# Fitting a nanobody to a DUF4332 protein

The surface this nanobody covers on its target, a DUF4332 domain-containing protein, is mostly helical, with a few adjoining loop residues. It mixes small nonpolar side chains with polar and charged ones.

Target sequence: MPSIEAIEDIGSRHQARLKAADLGSCQNLLTAGATRRGRRVISETVGVAESRVLEWVNKADLMRIRGVSTQYSALLEAVGVDSIRKLRRSRLAQLHQALLDANDSRRNPLVQRLPSHGQIKGWIGQAKRLPQLVK

Starting nanobody: QWQLVESGGGLVQAGGSLRLSCTASGFTISTYYMGWYRQTAGNEREWVALINPGGDPAYADSVKGRFTISRDNAKNTVYLQMNSLKPEDTAVYYCTARERRGGIYLALYWGQGTPVTVSS

Folding the sequences together gives this model.
Amino acid sequence: MPSIEAIEDIGSRHQARLKAADLGSCQNLLTAGATRRGRRVISETVGVAESRVLEWVNKADLMRIRGVSTQYSALLEAVGVDSIRKLRRSRLAQLHQALLDANDSRRNPLVQRLPSHGQIKGWIGQAKRLPQLVK
Amino acid sequence: QWQLVESGGGLVQAGGSLRLSCTASGFTISTYYMGWYRQTAGNEREWVALINPGGDPAYADSVKGRFTISRDNAKNTVYLQMNSLKPEDTAVYYCTARERRGGIYLALYWGQGTPVTVSS
């Protein structure tokens, strides 16, 4: 799994805190933050709200989906799909249209190449098969 | 018995400096994530700084560039050098310790606190 730099919501100051806490990879962040107790401990260790930690952990969890790049992850977030749980519950046609609308409505599109119908179907399929890690 | 004992607090004029010390007894800090919090009356504790076992630090935005956390494992002591102090830095400062085992952070432990007052 990639470094936490793949999660655009994490600014450079928060990246420094996470790295100092040995949470500089998405795998480490997901492992340490999978449980509420773990997220509370991270929150106390690096001085960040628990809700913010959960957001970051959910985005790290999304990196388990093959083919979800940093750009595609940002696009999914823009339509409110910021966790594996939300992705697995998504309806393919509705999600595809929402991603098109979100990217086209921006002055600076989040992605240069929109994900195909087949790529999105593959993402949803993976989300349904992967075990739930974040509790 | 485990103890964290802070010292070095006191009264200082704005623009001045203080160095806080936190000495551990009953355990060695070499594998611990050490840190500082502060608290003003009637408010929640505010995270100030963290230093990992390898010596890599991190800081709250409000103190970055003015405060420096460091550790001396041989003396079993953590320091907070506080420069360019402001009245809003007035608080009780708490030393903290946390160990990480097997990818899991253990509970955060607290010292008794040392008061710092910055007068204008």

Numbering runs sequentially along each chain and follows no antibody convention. All structures and binding effects here are model predictions, not experimental findings. Each trial makes one substitution in the incumbent, the best design so far.

## The CDR3 contact with target Ala21 and Val41

Problem 1. Binder Tyr105 hydrogen-bonds to the backbone of target Ala21 and rests against Val41. Should I expect Y105N to boost binding?

Solution. No, expect a decline. The model cannot place this variant confidently, but a small polar amide is probably a poor replacement for the ring. Tyr105 stays.

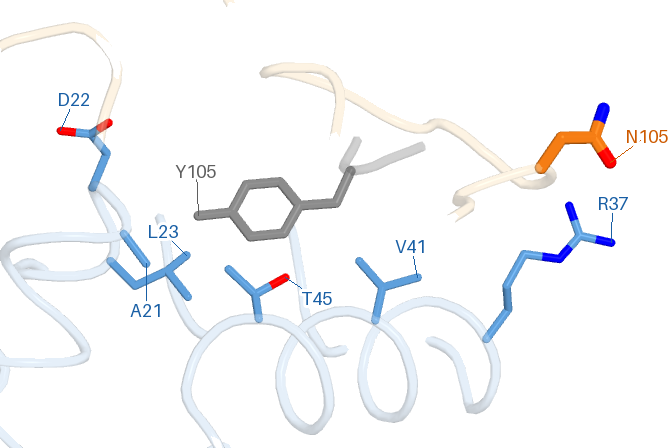
Y105N overlaid on the earlier pose, with the old side chain gray, the new one orange, and target residues including Ala21 and Val41 blue. These views use one predicted model apiece and draw its polar contacts as dashes; the text follows the consensus of the predictions, so the two can differ.

Problem 2. Threonine replaces the same tyrosine beside target Ala21 and Val41. Is the Y105T variant a stronger binder than the incumbent?

Solution. No, it is predicted to be weaker and is set aside. Again no reliable pose emerges. A hydroxyl on a short side chain apparently cannot make up for the ring.

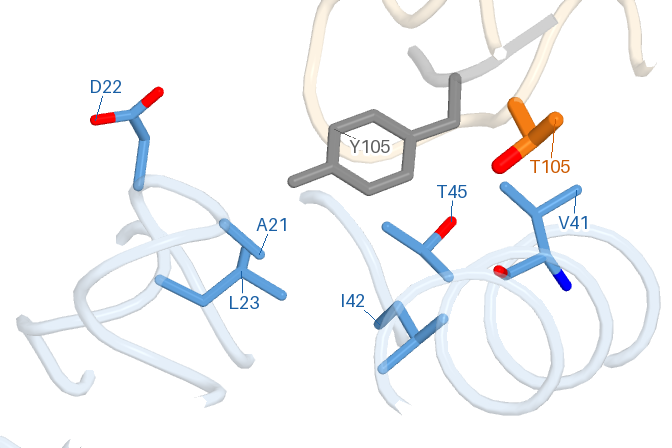
Y105T overlaid on the earlier pose, near target Ala21, Leu23 and Val41.

Problem 3. Phenylalanine keeps the ring that meets target Val41 but has no hydroxyl to offer Ala21. Will the target be bound less tightly after Y105F?

Solution. No, more tightly, the model predicts, and this variant becomes the incumbent. Phe105 nestles among target Ala21, Leu23, Val41 and Ile42, while binder Asn52 gains a hydrogen bond to target Asp22. The patch seems to prefer a large, wholly nonpolar side chain.

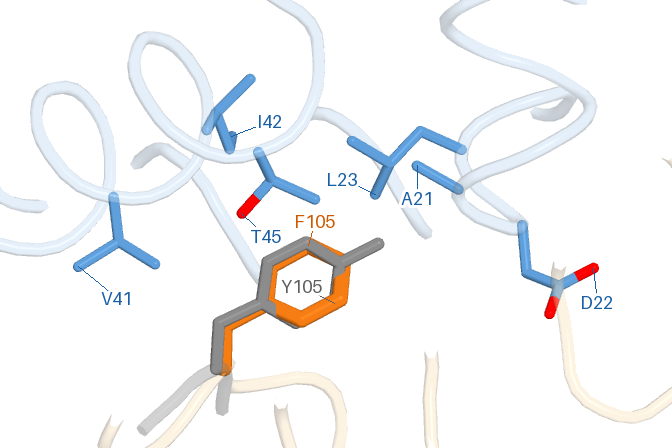
Y105F among target Ala21, Leu23, Val41 and Ile42.

## CDR1 and CDR2 around target Ala20 to Asp22

Problem 4. Binder Tyr33 touches target Ala21 and Asp22, hydrogen-bonding to the latter. I'm curious: does Y33I leave the target bound more firmly?

Solution. Yes, more firmly by prediction, so Y33I is carried forward. Ile33 touches only Ala21, but binder Asn52 gains hydrogen bonds to the backbone of target Lys19 and Ala20, and Phe105 reaches target Ala32. Binder Tyr37 and Trp47 lose their hydrogen bonds to the target. A smaller nonpolar residue may let the neighbouring loops settle closer.

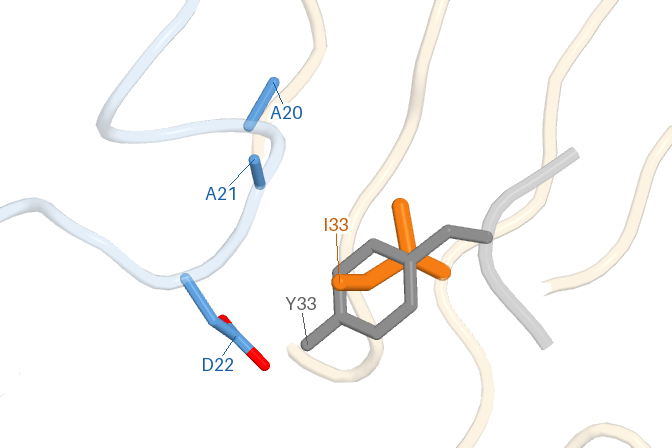
Y33I beside target Ala20, Ala21 and Asp22.

Problem 5. Binder Ile51 only grazes target Ala20. Could you help me understand how I51W affects recognition of the target?

Solution. Predicted recognition suffers badly, and Ile51 stays. There is no dependable pose, and so slight an original contact does not explain the loss. The bulky indole may distort CDR2.

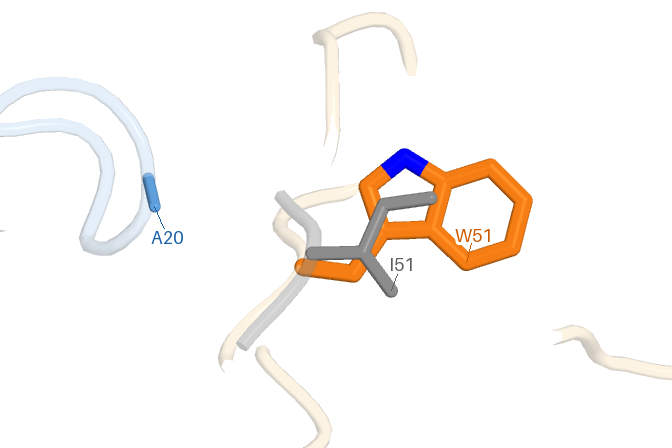
I51W near target Ala20.

Problem 6. Binder Asn52 lies against target Ala20 and Asp22. It hydrogen-bonds to Asp22, to the Lys19 backbone and, through its own backbone, to that of Ala20. Should I expect N52V to boost binding?

Solution. No, expect a steep decline, so Asn52 stays. The variant's placement is uncertain, but valine's side chain cannot form hydrogen bonds, which probably dismantles this network.

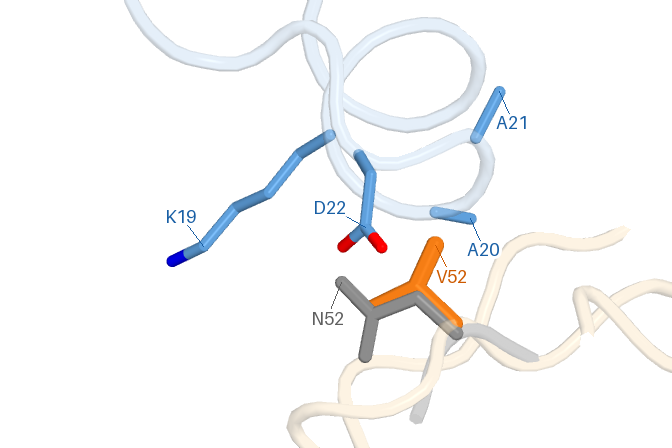
N52V overlaid on the earlier pose, beside target Lys19, Ala20 and Asp22.

## The rim of the interface

Problem 7. Gly103 in CDR3 shares a backbone-to-backbone hydrogen bond with target Ala32. Is the G103L variant a stronger binder than the incumbent?

Solution. No, it is computed to be equivalent, and glycine stays. Leu103 meets target Asn28 and Thr31, and binder Tyr37 and Trp47 recover their hydrogen bonds. However, the contacts with Ala32 disappear, as does binder Arg100's bond to the backbone of target Asp22. Gains and losses plausibly cancel.

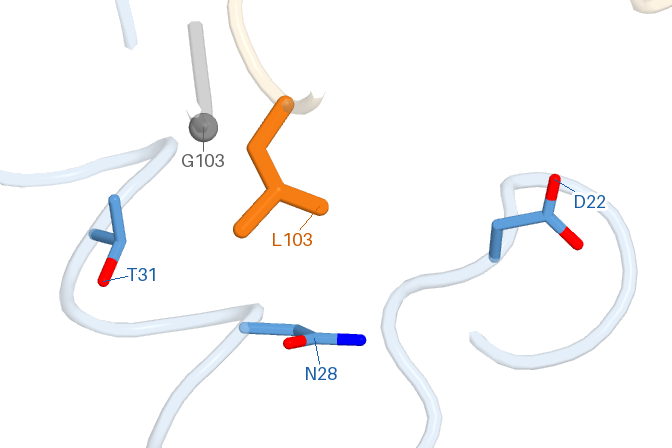
G103L with target Asp22, Asn28 and Thr31.

Problem 8. Asp56 in CDR2 just brushes target Lys19 and Ala20. Will the target be bound less tightly after D56E?

Solution. No, about equally tightly in the model, so the incumbent stands. Glu56 keeps the charge and the same marginal contacts, so its extra length seems to add nothing.

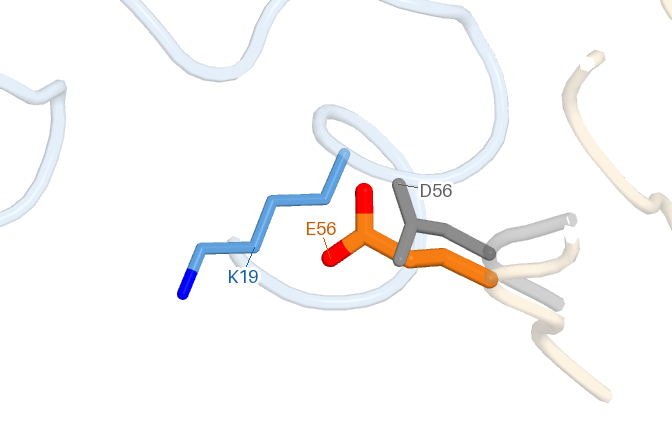
D56E near target Lys19.

## CDR3 along target Arg37 to Thr45

Problem 9. In the starting design, binder Arg98 forms a salt bridge with target Glu44 and a hydrogen bond with Thr45, but in the incumbent it only leans on Val41. I would appreciate your insight: does R98V leave the target bound more firmly?

Solution. Yes, firmer binding is predicted, and R98V joins the incumbent. Val98 sits against target Thr45. Binder Tyr37 and Trp47 regain hydrogen bonds to the backbone of target Glu44 and Thr45, respectively, although Arg100 loses its bond to the target's Asp22 backbone. A compact side chain probably lets the framework approach this helix.

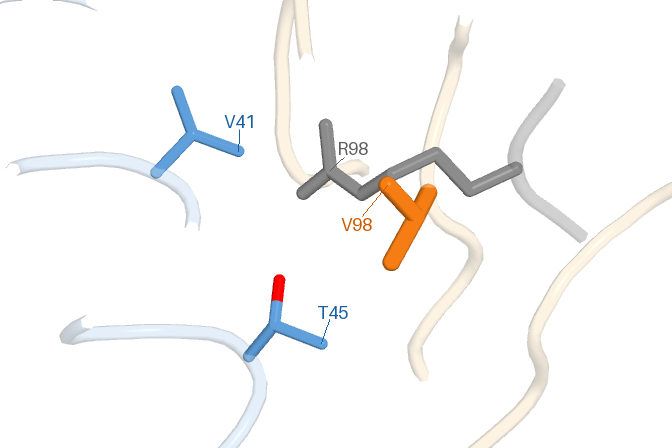
R98V beside target Val41 and Thr45.

Problem 10. Binder Leu106 hydrogen-bonds through its backbone to target Arg37. I wonder, what does L106E do to recognition?

Solution. Modelled recognition looks essentially the same, and Leu106 stays. Glu106 keeps that bond and forms no salt bridge with Arg37, suggesting that the main chain does the work here.

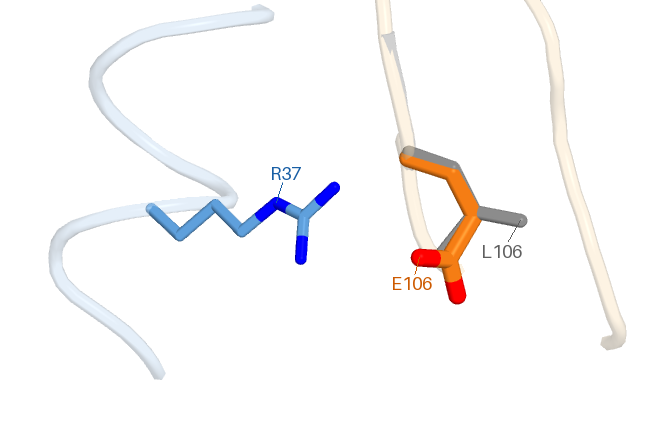
L106E near target Arg37.

## CDR2 against target Ala16 and Arg17

Problem 11. Binder Ala58 fits against target Ala16 and Arg17. Should I expect A58M to boost binding?

Solution. No, expect a large decline, so alanine remains. Met58 contacts target Ala20 instead. Binder Trp47 loses its hold on target Thr45 and Val46, and Tyr37's hydrogen bond moves from the target backbone at Glu44 to Thr45. The longer side chain seems to push the binder out of position.

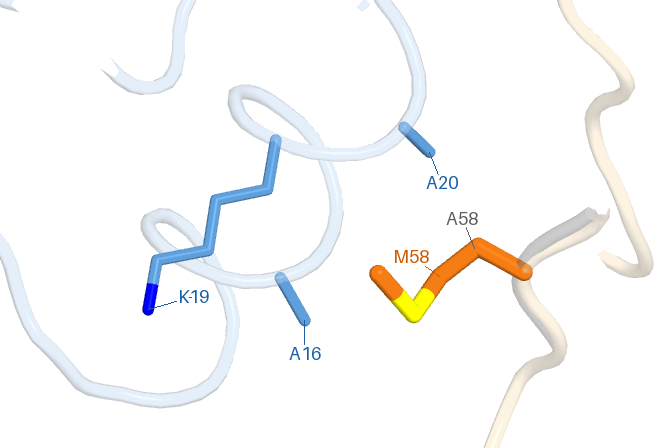
A58M with the old binder overlaid on the new pose, near target Ala16, Lys19 and Ala20.

## CDR3 beside target Thr31

Problem 12. Binder Gly103 now only skims target Thr31 and Ala32. Is the G103D variant a stronger binder than the incumbent?

Solution. No, the two are predicted to be equivalent, and the incumbent stands. Asp103 touches Thr31, while binder Phe105 loses contact with target Ala21 and Thr45, and Arg100 no longer rests on target Asp22. These changes may offset each other.

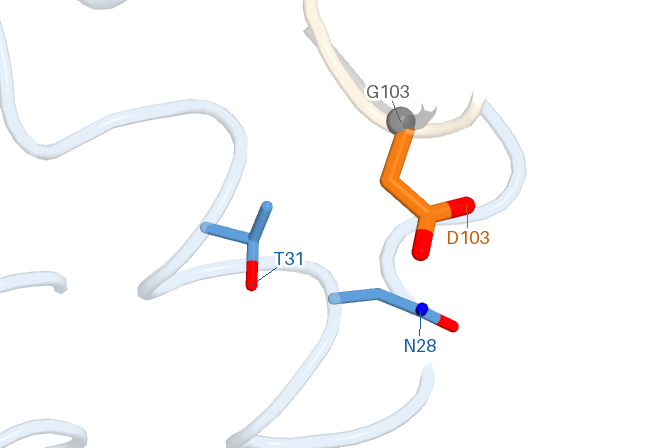
G103D beside target Asn28 and Thr31.

Problem 13. Threonine replaces the same glycine at the fringe of target Thr31 and Ala32. Will the target be bound less tightly after G103T?

Solution. No, equally tight binding is expected, and Gly103 remains. Thr103 makes only glancing contact with target Asn28, Thr31 and Ala32, while binder Ile104 reaches Thr31. This position appears exposed enough to accept varied chemistry.

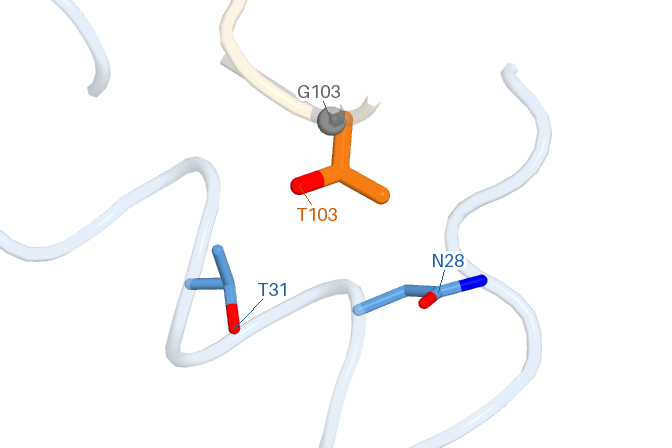
G103T beside target Asn28 and Thr31.

## The contacts with target Ala21 and Thr45

Problem 14. Binder Ile33 rests on target Ala21. I'm curious: does I33K leave the target bound more firmly?

Solution. No, far less firmly according to the model, so Ile33 stays. No trustworthy pose emerges. Although target Asp22 is nearby, burying a charge beside Ala21 probably costs more than a salt bridge could repay.

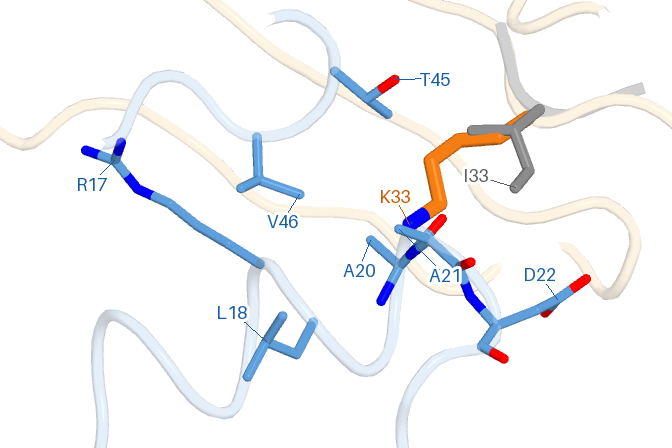
I33K overlaid on the earlier pose, near target Ala21, Asp22 and Thr45.

Problem 15. Binder Val98 sits against target Thr45. Could you help me understand the effect of V98T on recognition?

Solution. Predicted recognition looks essentially the same, and valine stays. Thr98 keeps the contact and adds a hydrogen bond to Thr45. Nearby packing shifts, and binder Asn52 loses its bond to target Lys19. The compact shape that valine and threonine share may matter more than polarity.

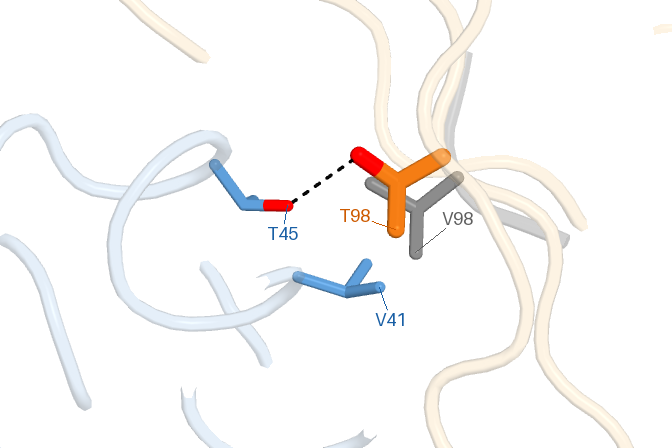
V98T beside target Val41 and Thr45.

## What this target wants from a binder

The best design combines Y33I, R98V and Y105F. It is predicted to bind far better than the start, with a confidently modelled interface.

Final nanobody: QWQLVESGGGLVQAGGSLRLSCTASGFTISTYIMGWYRQTAGNEREWVALINPGGDPAYADSVKGRFTISRDNAKNTVYLQMNSLKPEDTAVYYCTAVERRGGIFLALYWGQGTPVTVSS

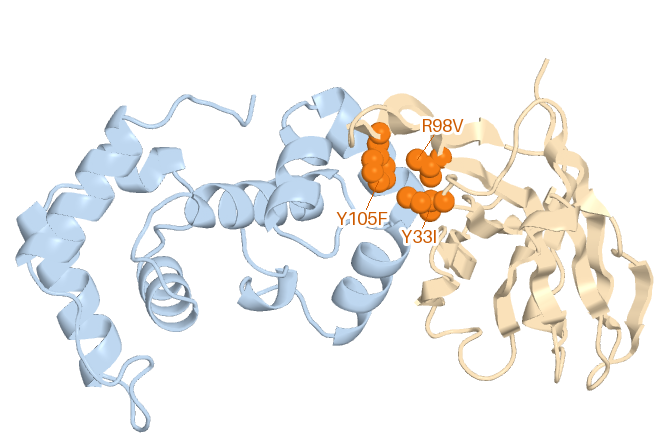
The final complex, with the target pale blue, the binder pale orange and side chains that differ from the start as orange spheres.

The predictions favor a nonpolar ring at binder position 105, facing target Ala21, Leu23, Val41 and Ile42. They also favor a modest hydrophobic side chain at 33, a compact valine or threonine at 98, a small residue at 58, and asparagine at 52 to hydrogen-bond with target Lys19, Ala20 and Asp22.

Binder Tyr37, Trp47, Leu50 and Leu108 add further contacts, and Asp61 and Arg100 form salt bridges with target Arg13 and Asp22, respectively, though no trial tests these positions. Binder positions 56, 103 and 106 tolerate the substitutions tried without predicted gain.

The predictions argue against small polar residues at 105, lysine at 33, a long arginine at 98, added bulk at 51 or 58, and replacing the amide at 52 with a nonpolar group.